The target is a cupin from Xenorhabdus.

Target sequence: MNRCPFHNHHSADELFFILEGNGTYRFGSNELSIEKGDVVSAPAGGQETAHQIINTGSVPLRYLAISTNVSADVIEYPDSGKFQSVLKQQDGK

Starting antibody Fv, with VH and VL each numbered sequentially: VH: EVKLVESGGGLVKPGGSLKLSCTASGITVSGNKMSWVRQIPEKRLEWVASILVTGSIHYPDSVKGRFTISRDNVRNILYLQMSSLRSEDTALYYCARLQRKDYWGQGTLVTVSS VL: DIVMTQAAFSNPVTLGTSASISCRSTKSLYDGRGLIIIYWYLQKPGQSPQLLIYQASIQLSGVPDRFSSSGSGTDFTLRISRVEAEDVGVYYCAQEVQSLLTFGGGTKLEIK

Here is the predicted structure of the unmutated complex.
Amino acid sequence: MNRCPFHNHHSADELFFILEGNGTYRFGSNELSIEKGDVVSAPAGGQETAHQIINTGSVPLRYLAISTNVSADVIEYPDSGKFQSVLKQQDGK
Amino acid sequence: EVKLVESGGGLVKPGGSLKLSCTASGITVSGNKMSWVRQIPEKRLEWVASILVTGSIHYPDSVKGRFTISRDNVRNILYLQMSSLRSEDTALYYCARLQRKDYWGQGTLVTVSS
Amino acid sequence: DIVMTQAAFSNPVTLGTSASISCRSTKSLYDGRGLIIIYWYLQKPGQSPQLLIYQASIQLSGVPDRFSSSGSGTDFTLRISRVEAEDVGVYYCAQEVQSLLTFGGGTKLEIK
Repeated sequence: MNRCPFHNHHSADELFFILEGNGTYRFGSNELSIEKGDVVSAPAGGQETAHQIINTGSVPLRYLAISTNVSADVIEYPDSGKFQSVLKQQDGK
Repeated sequence: EVKLVESGGGLVKPGGSLKLSCTASGITVSGNKMSWVRQIPEKRLEWVASILVTGSIHYPDSVKGRFTISRDNVRNILYLQMSSLRSEDTALYYCARLQRKDYWGQGTLVTVSS
Repeated sequence: DIVMTQAAFSNPVTLGTSASISCRSTKSLYDGRGLIIIYWYLQKPGQSPQLLIYQASIQLSGVPDRFSSSGSGTDFTLRISRVEAEDVGVYYCAQEVQSLLTFGGGTKLEIK
């Protein structure tokens, strides 16, 4: 069962390589089917770039997630309306 | 292996209502983006409704406010409730899963005529 | 609203030669860096439509390699090399920006 919520990054780009299984890639207001060998992406931006990988198949969905390394980001969760700030600075900000 | 079977079509007068059903096997209506597409006699394909895995629903302006898509996840049935029907709604109505591997039913005919 | 436009008939082709079917959208199907979803369907006589191309570059399993799609922005082409008798039918392009699916009017492939 997929546990990652529907979200977008205001700074980081993300890329997903589907390794096993099949499912649904939710992107913006649309949904696409995905399967082994597919590559899907989510560029940085507002809610129009929000995405979620959902296991709608009968076997485990396994994928590699890759993102750009950014020093600060704001993560938005459109389903709940929540925001999360992330800062990678050693100063504790 | 995947089968979609539409039913509920027929002749109806303008302004009338009709509810179409699509019985699915081999896939679940809850686990797939499900759509209704109609084919106007002779040529045109027109999408009229989708219900997404998340439950989000989309319609084109031509049917918004008149058509309602819904699903029964327990019985694995997709529905299209049509109201305020017009002559231009006359078409063969397909139940479809329009994804990477598409599946279509054979269609159910709706005729709106005086 | 995005309108997809196709000619109603292709130029007639001889079996074994190439055919091209054009489709034009009223707006760019690019949404910046997101996925652009364009579809090509074939409807053979008496049958339901069937999907040939999912997105510009993905060819579905069981679809002959002689079908290919190309295009950019607003102009898209389905190319059929070595046309066979089984390729007869009506070809539809479609787009699904923001979950609003629209089909072209269809292009009938004629063989001479």

All structures and binding changes described here are computed predictions, unconfirmed by measurement.

## Step 1: VH 53 and 100

Following VH p.Val53Ser and p.Arg100Trp, predicted binding is reduced. In the baseline, VH Val53 (CDR-H2) packs against target Glu31 and Thr56, while VH Arg100 (CDR-H3) forms salt bridges with target Glu35 and Asp38. The variant has no reliable pose, but the lost nonpolar surface and positive charge could each matter.

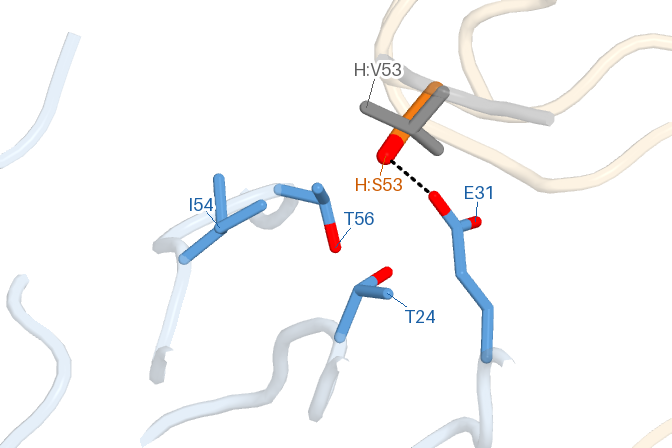
VH p.Val53Ser near target Glu31 and Thr56, with the old side chain gray, the new one orange and target residues blue. In every panel, a dashed line is a polar contact in that particular model; the text counts only contacts that most of the models share.

## Step 2: VL 54 and 96

With VL p.Tyr54Ile and p.Glu96Ser, affinity will probably decrease. Framework VL Tyr54 only grazes target Leu32 and Ser33, and VL Glu96 (CDR-L3) has a backbone hydrogen bond to target Asn30. The variant cannot be placed confidently, and these sparse contacts do not explain the decline.

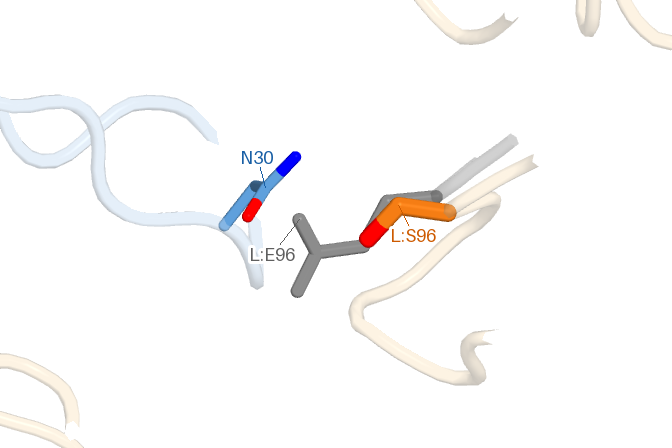
VL p.Glu96Ser beside target Asn30.

## Step 3: VH 53 and 99, VL 35 and 37

The combination of VH p.Val53Arg and p.Gln99Leu with VL p.Leu35Lys and p.Ile37Leu is predicted to bind more loosely than the baseline. VH Gln99 hydrogen-bonds to the backbone of target Ser33, which a leucine side chain cannot do, and arginine puts a long, charged group at the VH 53 packing site. Neither VL residue has a steady baseline contact, and the new pose is uncertain.

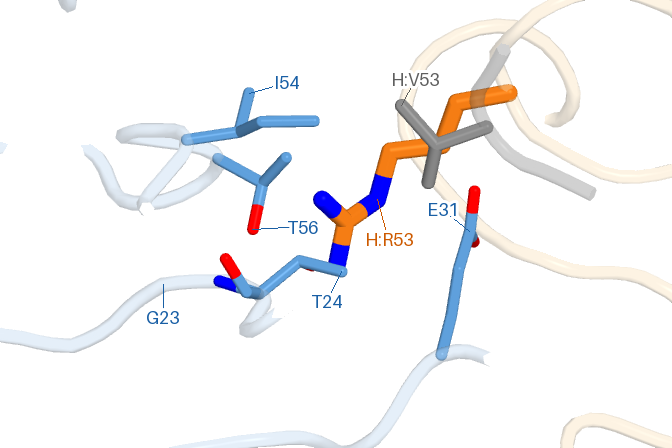
VH p.Val53Arg, overlaid on the baseline pose near target Glu31, Ile54 and Thr56.

## Step 4: VH 33 and 52, VL 35 and 96

After VH p.Lys33Arg and p.Leu52Ala with VL p.Leu35Val and p.Glu96Leu, computed affinity is reduced. VH Lys33 (CDR-H1) hydrogen-bonds to target Asn30, and VH Leu52 rests against target Glu31. A broader cation and a shorter hydrophobe may fit this strand poorly, though no dependable pose emerges to show it.

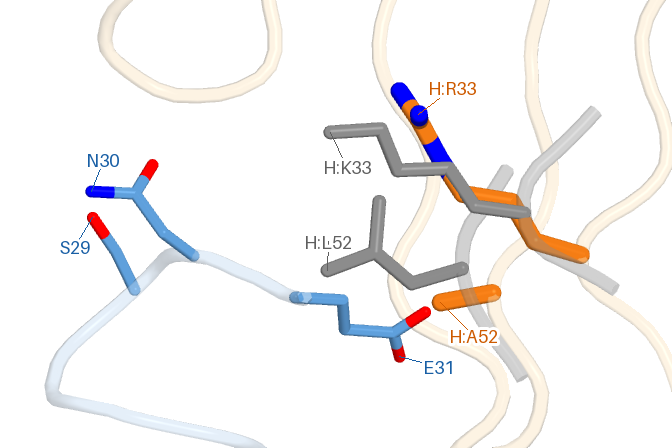
VH p.Lys33Arg and p.Leu52Ala beside target Ser29, Asn30 and Glu31.

## Step 5: VL 33 and 96

Following VL p.Arg33Asn and p.Glu96Asp, predicted binding is enhanced. In CDR-L1, VL Arg33 lies against target Pro43, whereas asparagine packs on target Phe27 and makes a backbone hydrogen bond with Ser41. VL Asp96 keeps the bond to target Asn30, and VH Gln99 gains one to the backbone of target Glu31. The shorter side chains may let the loops settle closer, though neither can be credited alone. This becomes the baseline.

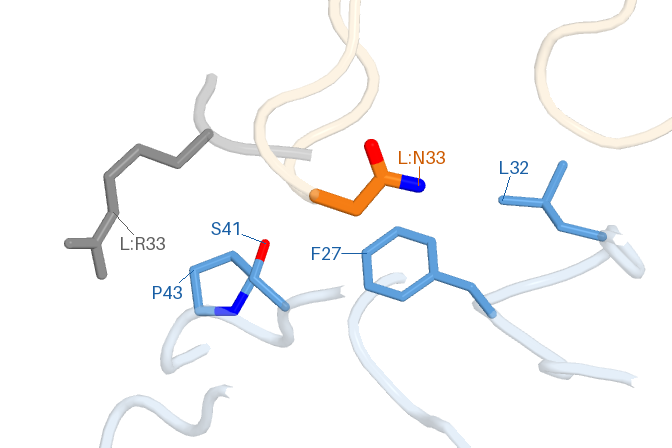
VL p.Arg33Asn near target Phe27, Ser41 and Pro43, with the old binder overlaid on the new pose.

## Step 6: VH 53 and VL 31

With VH p.Val53Phe and VL p.Asp31Asn, affinity will probably decrease. VH Phe53 retains its contacts with target Glu31 but exchanges target Thr56 for Ile54. VL Asn31 only brushes target Phe27, against which the aspartate packs. VL Gln98 gains a backbone hydrogen bond to target Ser29, while VH Gln99 loses its packing on target Ser33. The lost packing may outweigh the gains.

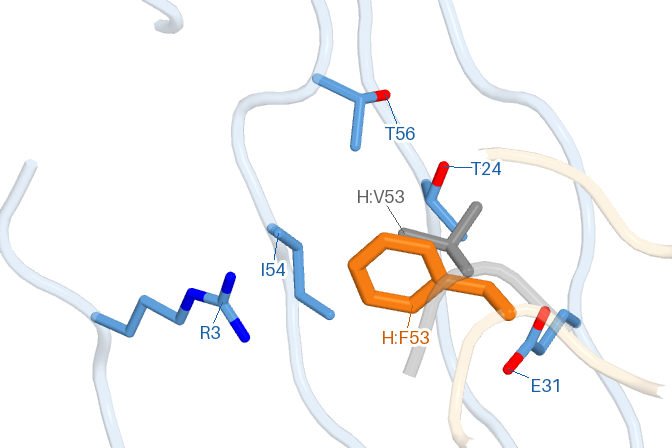
VH p.Val53Phe near target Glu31, Ile54 and Thr56.

## Step 7: VH 52 and 53, VL 32 and 99

A variant carrying VH p.Leu52Met and p.Val53Phe with VL p.Gly32Asp and p.Ser99Asn is predicted to bind far more loosely than the baseline. VL Ser99 hydrogen-bonds to target Asn30 and the Ser29 backbone, VH Leu52 covers target Asn30 and Glu31, and VL Gly32 skims target Phe27 and Pro43. Reshaping so many close contacts may cause crowding, but the pose is unresolved.

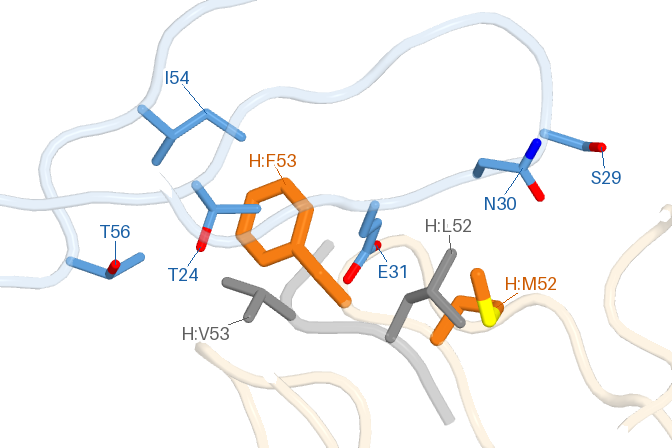
VH p.Val53Phe and p.Leu52Met near target Asn30, Glu31 and Thr56.

## Step 8: VH 54 and VL 99

After VH p.Thr54Trp and VL p.Ser99Arg, computed affinity is greatly reduced. VH Thr54 packs against target Arg26 and has both backbone and side-chain hydrogen bonds to Glu31. It and VL Ser99 are small residues held close to the target, so bulk is a plausible problem, although no reliable pose is found.

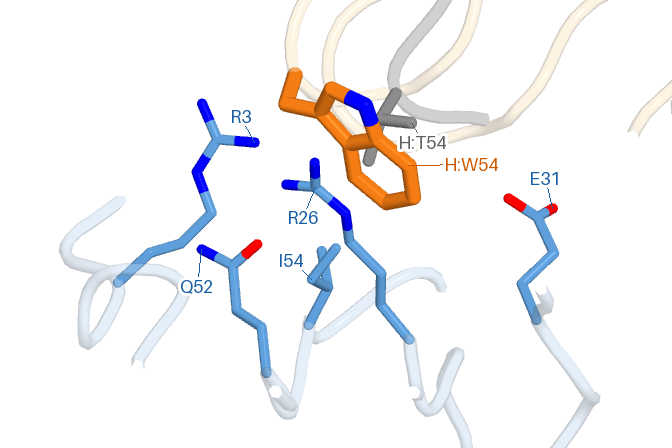
VH p.Thr54Trp near target Arg26, Glu31 and Ile54.

## Step 9: VH 54 and VL 96

Following VH p.Thr54Met and VL p.Asp96Gly, predicted binding is sharply reduced. Methionine replaces a compact, branched residue beside target Arg26, while glycine may loosen the backbone that bonds to target Asn30. Without a trustworthy pose, both explanations remain tentative.

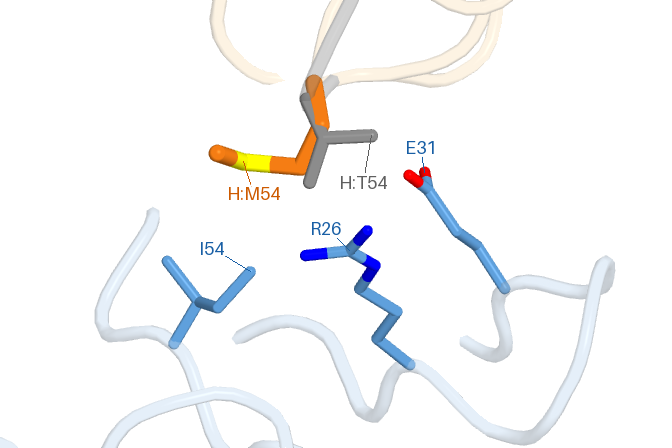
VH p.Thr54Met near target Arg26, Glu31 and Ile54.

## Step 10: VH 100 and VL 37

With VH p.Arg100Tyr and VL p.Ile37Glu, affinity will probably fall steeply. Tyrosine cannot form the salt bridges to target Glu35 and Asp38, and glutamate puts charge where VL Ile37 now packs on target Leu32. Either mismatch could be costly, and the variant has no convincing placement.

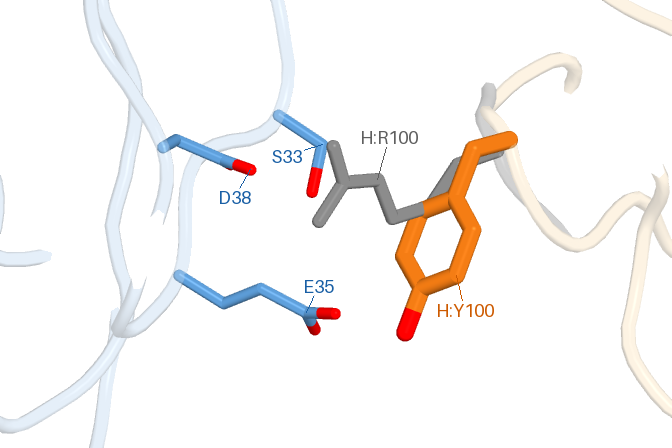
VH p.Arg100Tyr, overlaid on the baseline pose near target Ser33, Glu35 and Asp38.

## Step 11: VH 31 and 54

The pairing of VH p.Gly31Ser and p.Thr54Val is predicted to bind more tightly than the baseline. VH Ser31 adds a light touch on target Thr24 to the one glycine makes on Thr56. VH Val54 keeps the packing on target Arg26 and the backbone bond to Glu31, giving up the hydroxyl's hydrogen bond. VL Ile37 also loses its packing on target Leu32. The contacts do not explain the gain, but valine's resemblance to threonine suggests that shape matters more than polarity here. Both mutations enter the baseline.

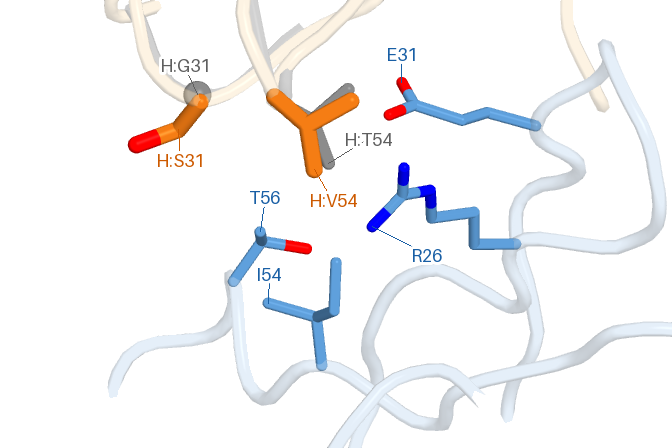
VH p.Thr54Val and p.Gly31Ser near target Arg26, Glu31 and Thr56.

## Step 12: VH 58 and VL 33

After VH p.His58Tyr and VL p.Asn33Arg, computed affinity is essentially unchanged. Tyrosine preserves the histidine's hydrogen bond to the backbone of target Ser29. VL Arg33 keeps contact with target Phe27 and trades backbone bonds with Ser41 for packing on Ser41 and Pro43, while VH Arg100 stops packing on target Glu35. These changes may cancel, and the baseline stands.

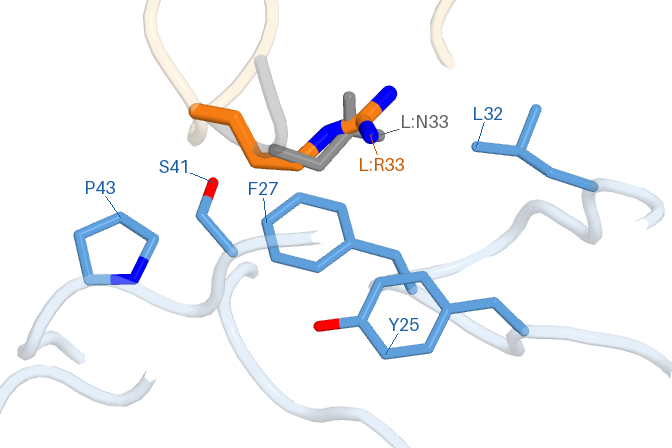
VL p.Asn33Arg near target Phe27, Ser41 and Pro43.

## Step 13: VH 58, VL 34, 58 and 98

Following VH p.His58Tyr with VL p.Gly34Thr, p.Ile58Asn and p.Gln98Gly, predicted binding is enhanced. VH Tyr58 now packs on target Ser29 instead of bonding to it. VL Gly98 gives up the glutamine's hydrogen bonds and packing at target Ser29, and VH Arg100 loses packing on target Glu35. Neither VL Thr34 nor VL Asn58 contacts the target steadily. Glycine may leave the Ser29 loop more room, but the contacts offer no clear explanation. All four mutations are carried forward.

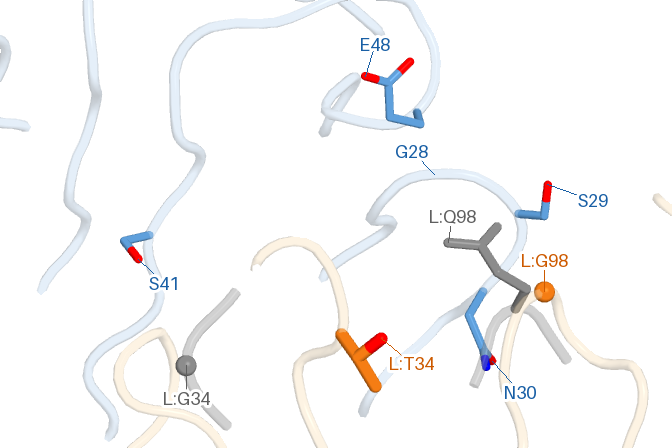
VL p.Gln98Gly and p.Gly34Thr with target Ser29, Asn30 and Ser41.

## Step 14: VH 54 and 58, VL 61 and 98

With VH p.Val54Pro and p.Tyr58Trp plus VL p.Ser61Asp and p.Gly98Asp, affinity will probably drop substantially. Proline has no backbone NH, which may abolish the bond from VH 54 to target Glu31. VH Trp58 and VL Asp98 add bulk around target Ser29, whereas VL Ser61 has no steady contact to lose. The new pose is unreliable.

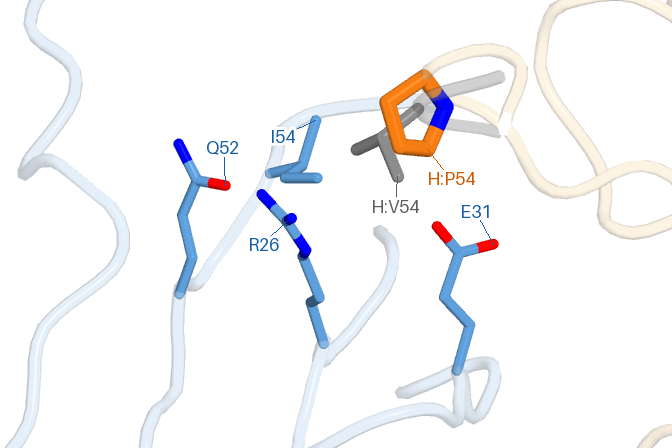
VH p.Val54Pro, overlaid on the baseline pose near target Arg26 and Glu31.

## Step 15: VH 52 and VL 59

A variant with VH p.Leu52Glu and VL p.Gln59Met is predicted to bind much more loosely than the baseline. VH Glu52 brings negative charge close to target Glu31 and no longer packs on Asn30. VH Lys33 and VL Ser99 both lose their hydrogen bonds to target Asn30, and VH Ser31 leaves target Thr56. VL Met59 forfeits only a faint touch on target Val39, so repulsion seems the likelier cause.

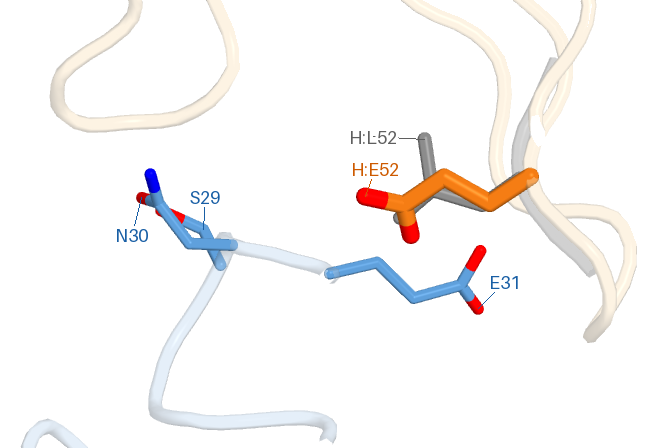
VH p.Leu52Glu beside target Ser29, Asn30 and Glu31.

## Step 16: VL 98 and 99

After VL p.Gly98Trp and p.Ser99His, computed affinity is greatly reduced. Two rings replace small residues facing target Ser29 and Asn30, endangering the serine's hydrogen bonds. Crowding is plausible, though the variant cannot be positioned with confidence.

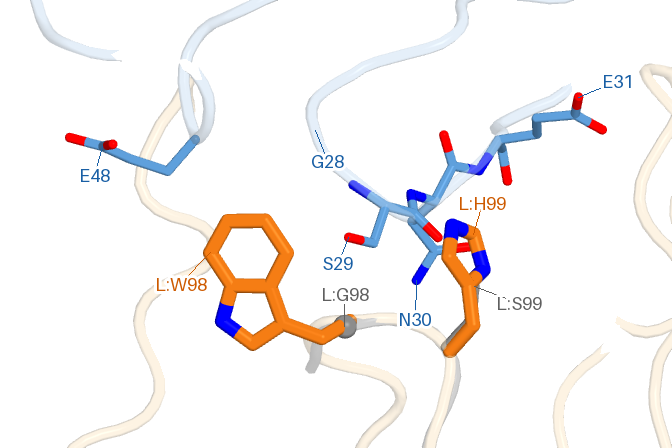
VL p.Ser99His and p.Gly98Trp, overlaid on the baseline pose near target Ser29 and Asn30.

## Step 17: VH 52 and VL 33

Following VH p.Leu52Glu and VL p.Asn33Ser, predicted binding is sharply reduced. VL Ser33 keeps the packing on target Phe27, and it and VL Gly32 gain hydrogen bonds to target Ser41. VH Arg100 gains a salt bridge with target Glu35. VH Glu52 bonds to the backbone of target Glu31, yet again sits near its carboxylate. A second large decline with this mutation suggests that added bonds cannot offset the repulsion.

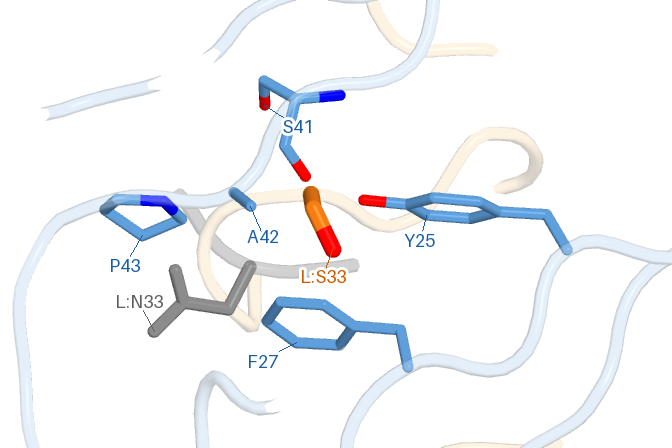
VL p.Asn33Ser near target Phe27 and Ser41, with the old binder overlaid on the new pose.

## Step 18: VH 31 and 100, VL 61 and 99

With VH p.Ser31Thr and p.Arg100Gly plus VL p.Ser61Thr and p.Ser99Ala, affinity will probably decrease. VH Gly100 loses the arginine's contacts with target Leu32, Ser33 and Asp38. VL Ala99 packs on target Asn30 but lacks the serine's two hydrogen bonds. VH Thr31 still meets target Thr56, and VL Thr61 has no steady contact. The pose shifts, costing contacts at VH Val53 and Gln99, plausibly because two polar anchors are gone.

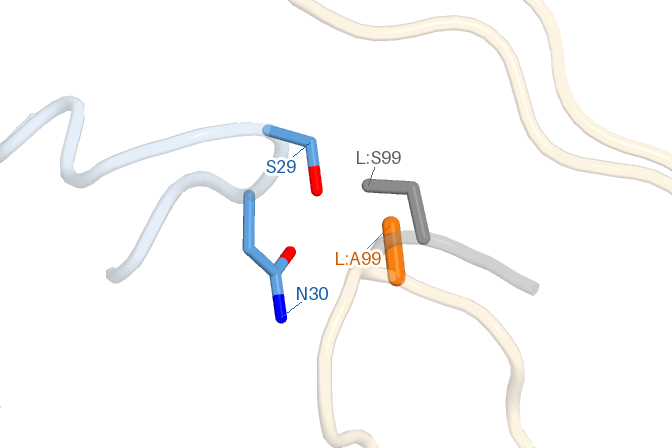
VL p.Ser99Ala beside target Ser29 and Asn30.

## What the predictions favor

The best design is that of step 13, which has a confidently modelled interface and is predicted to bind far better than the start. It carries VH p.Gly31Ser, p.Thr54Val and p.His58Tyr with VL p.Arg33Asn, p.Gly34Thr, p.Ile58Asn, p.Glu96Asp and p.Gln98Gly.

Final sequence: VH: EVKLVESGGGLVKPGGSLKLSCTASGITVSSNKMSWVRQIPEKRLEWVASILVVGSIYYPDSVKGRFTISRDNVRNILYLQMSSLRSEDTALYYCARLQRKDYWGQGTLVTVSS VL: DIVMTQAAFSNPVTLGTSASISCRSTKSLYDGNTLIIIYWYLQKPGQSPQLLIYQASNQLSGVPDRFSSSGSGTDFTLRISRVEAEDVGVYYCAQDVGSLLTFGGGTKLEIK

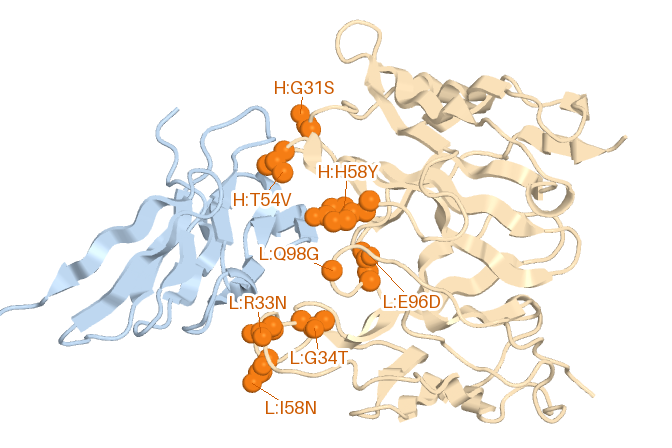
The final complex, with the target pale blue, the binder pale orange and side chains that differ from the start as orange spheres.

The interface centers on target Ser29 to Ser33. The predictions favor polar partners for target Asn30 (VH Lys33, VL Asp96 and VL Ser99), with little bulk at VL 98 and 99 and a ring at VH 58 against target Ser29. Around target Glu31, they favor aliphatic VH Leu52, Val53 and Val54, the last two also bonding through their backbones. VH Gln99 bonds to the target strand's backbone, and VH Arg100 supplies positive charge for target Asp38. Nonpolar VL Leu35 covers target Tyr25, Phe27 and Leu32, helped at Leu32 by VL Ile36, while VL 33 appears to tolerate either asparagine or arginine.

Since every step combines mutations, individual preferences remain inferences. The predictions argue most consistently against an acid at VH 52, large residues or proline at VH 54, and replacing VH Val53, VH Arg100 or VL Ser99.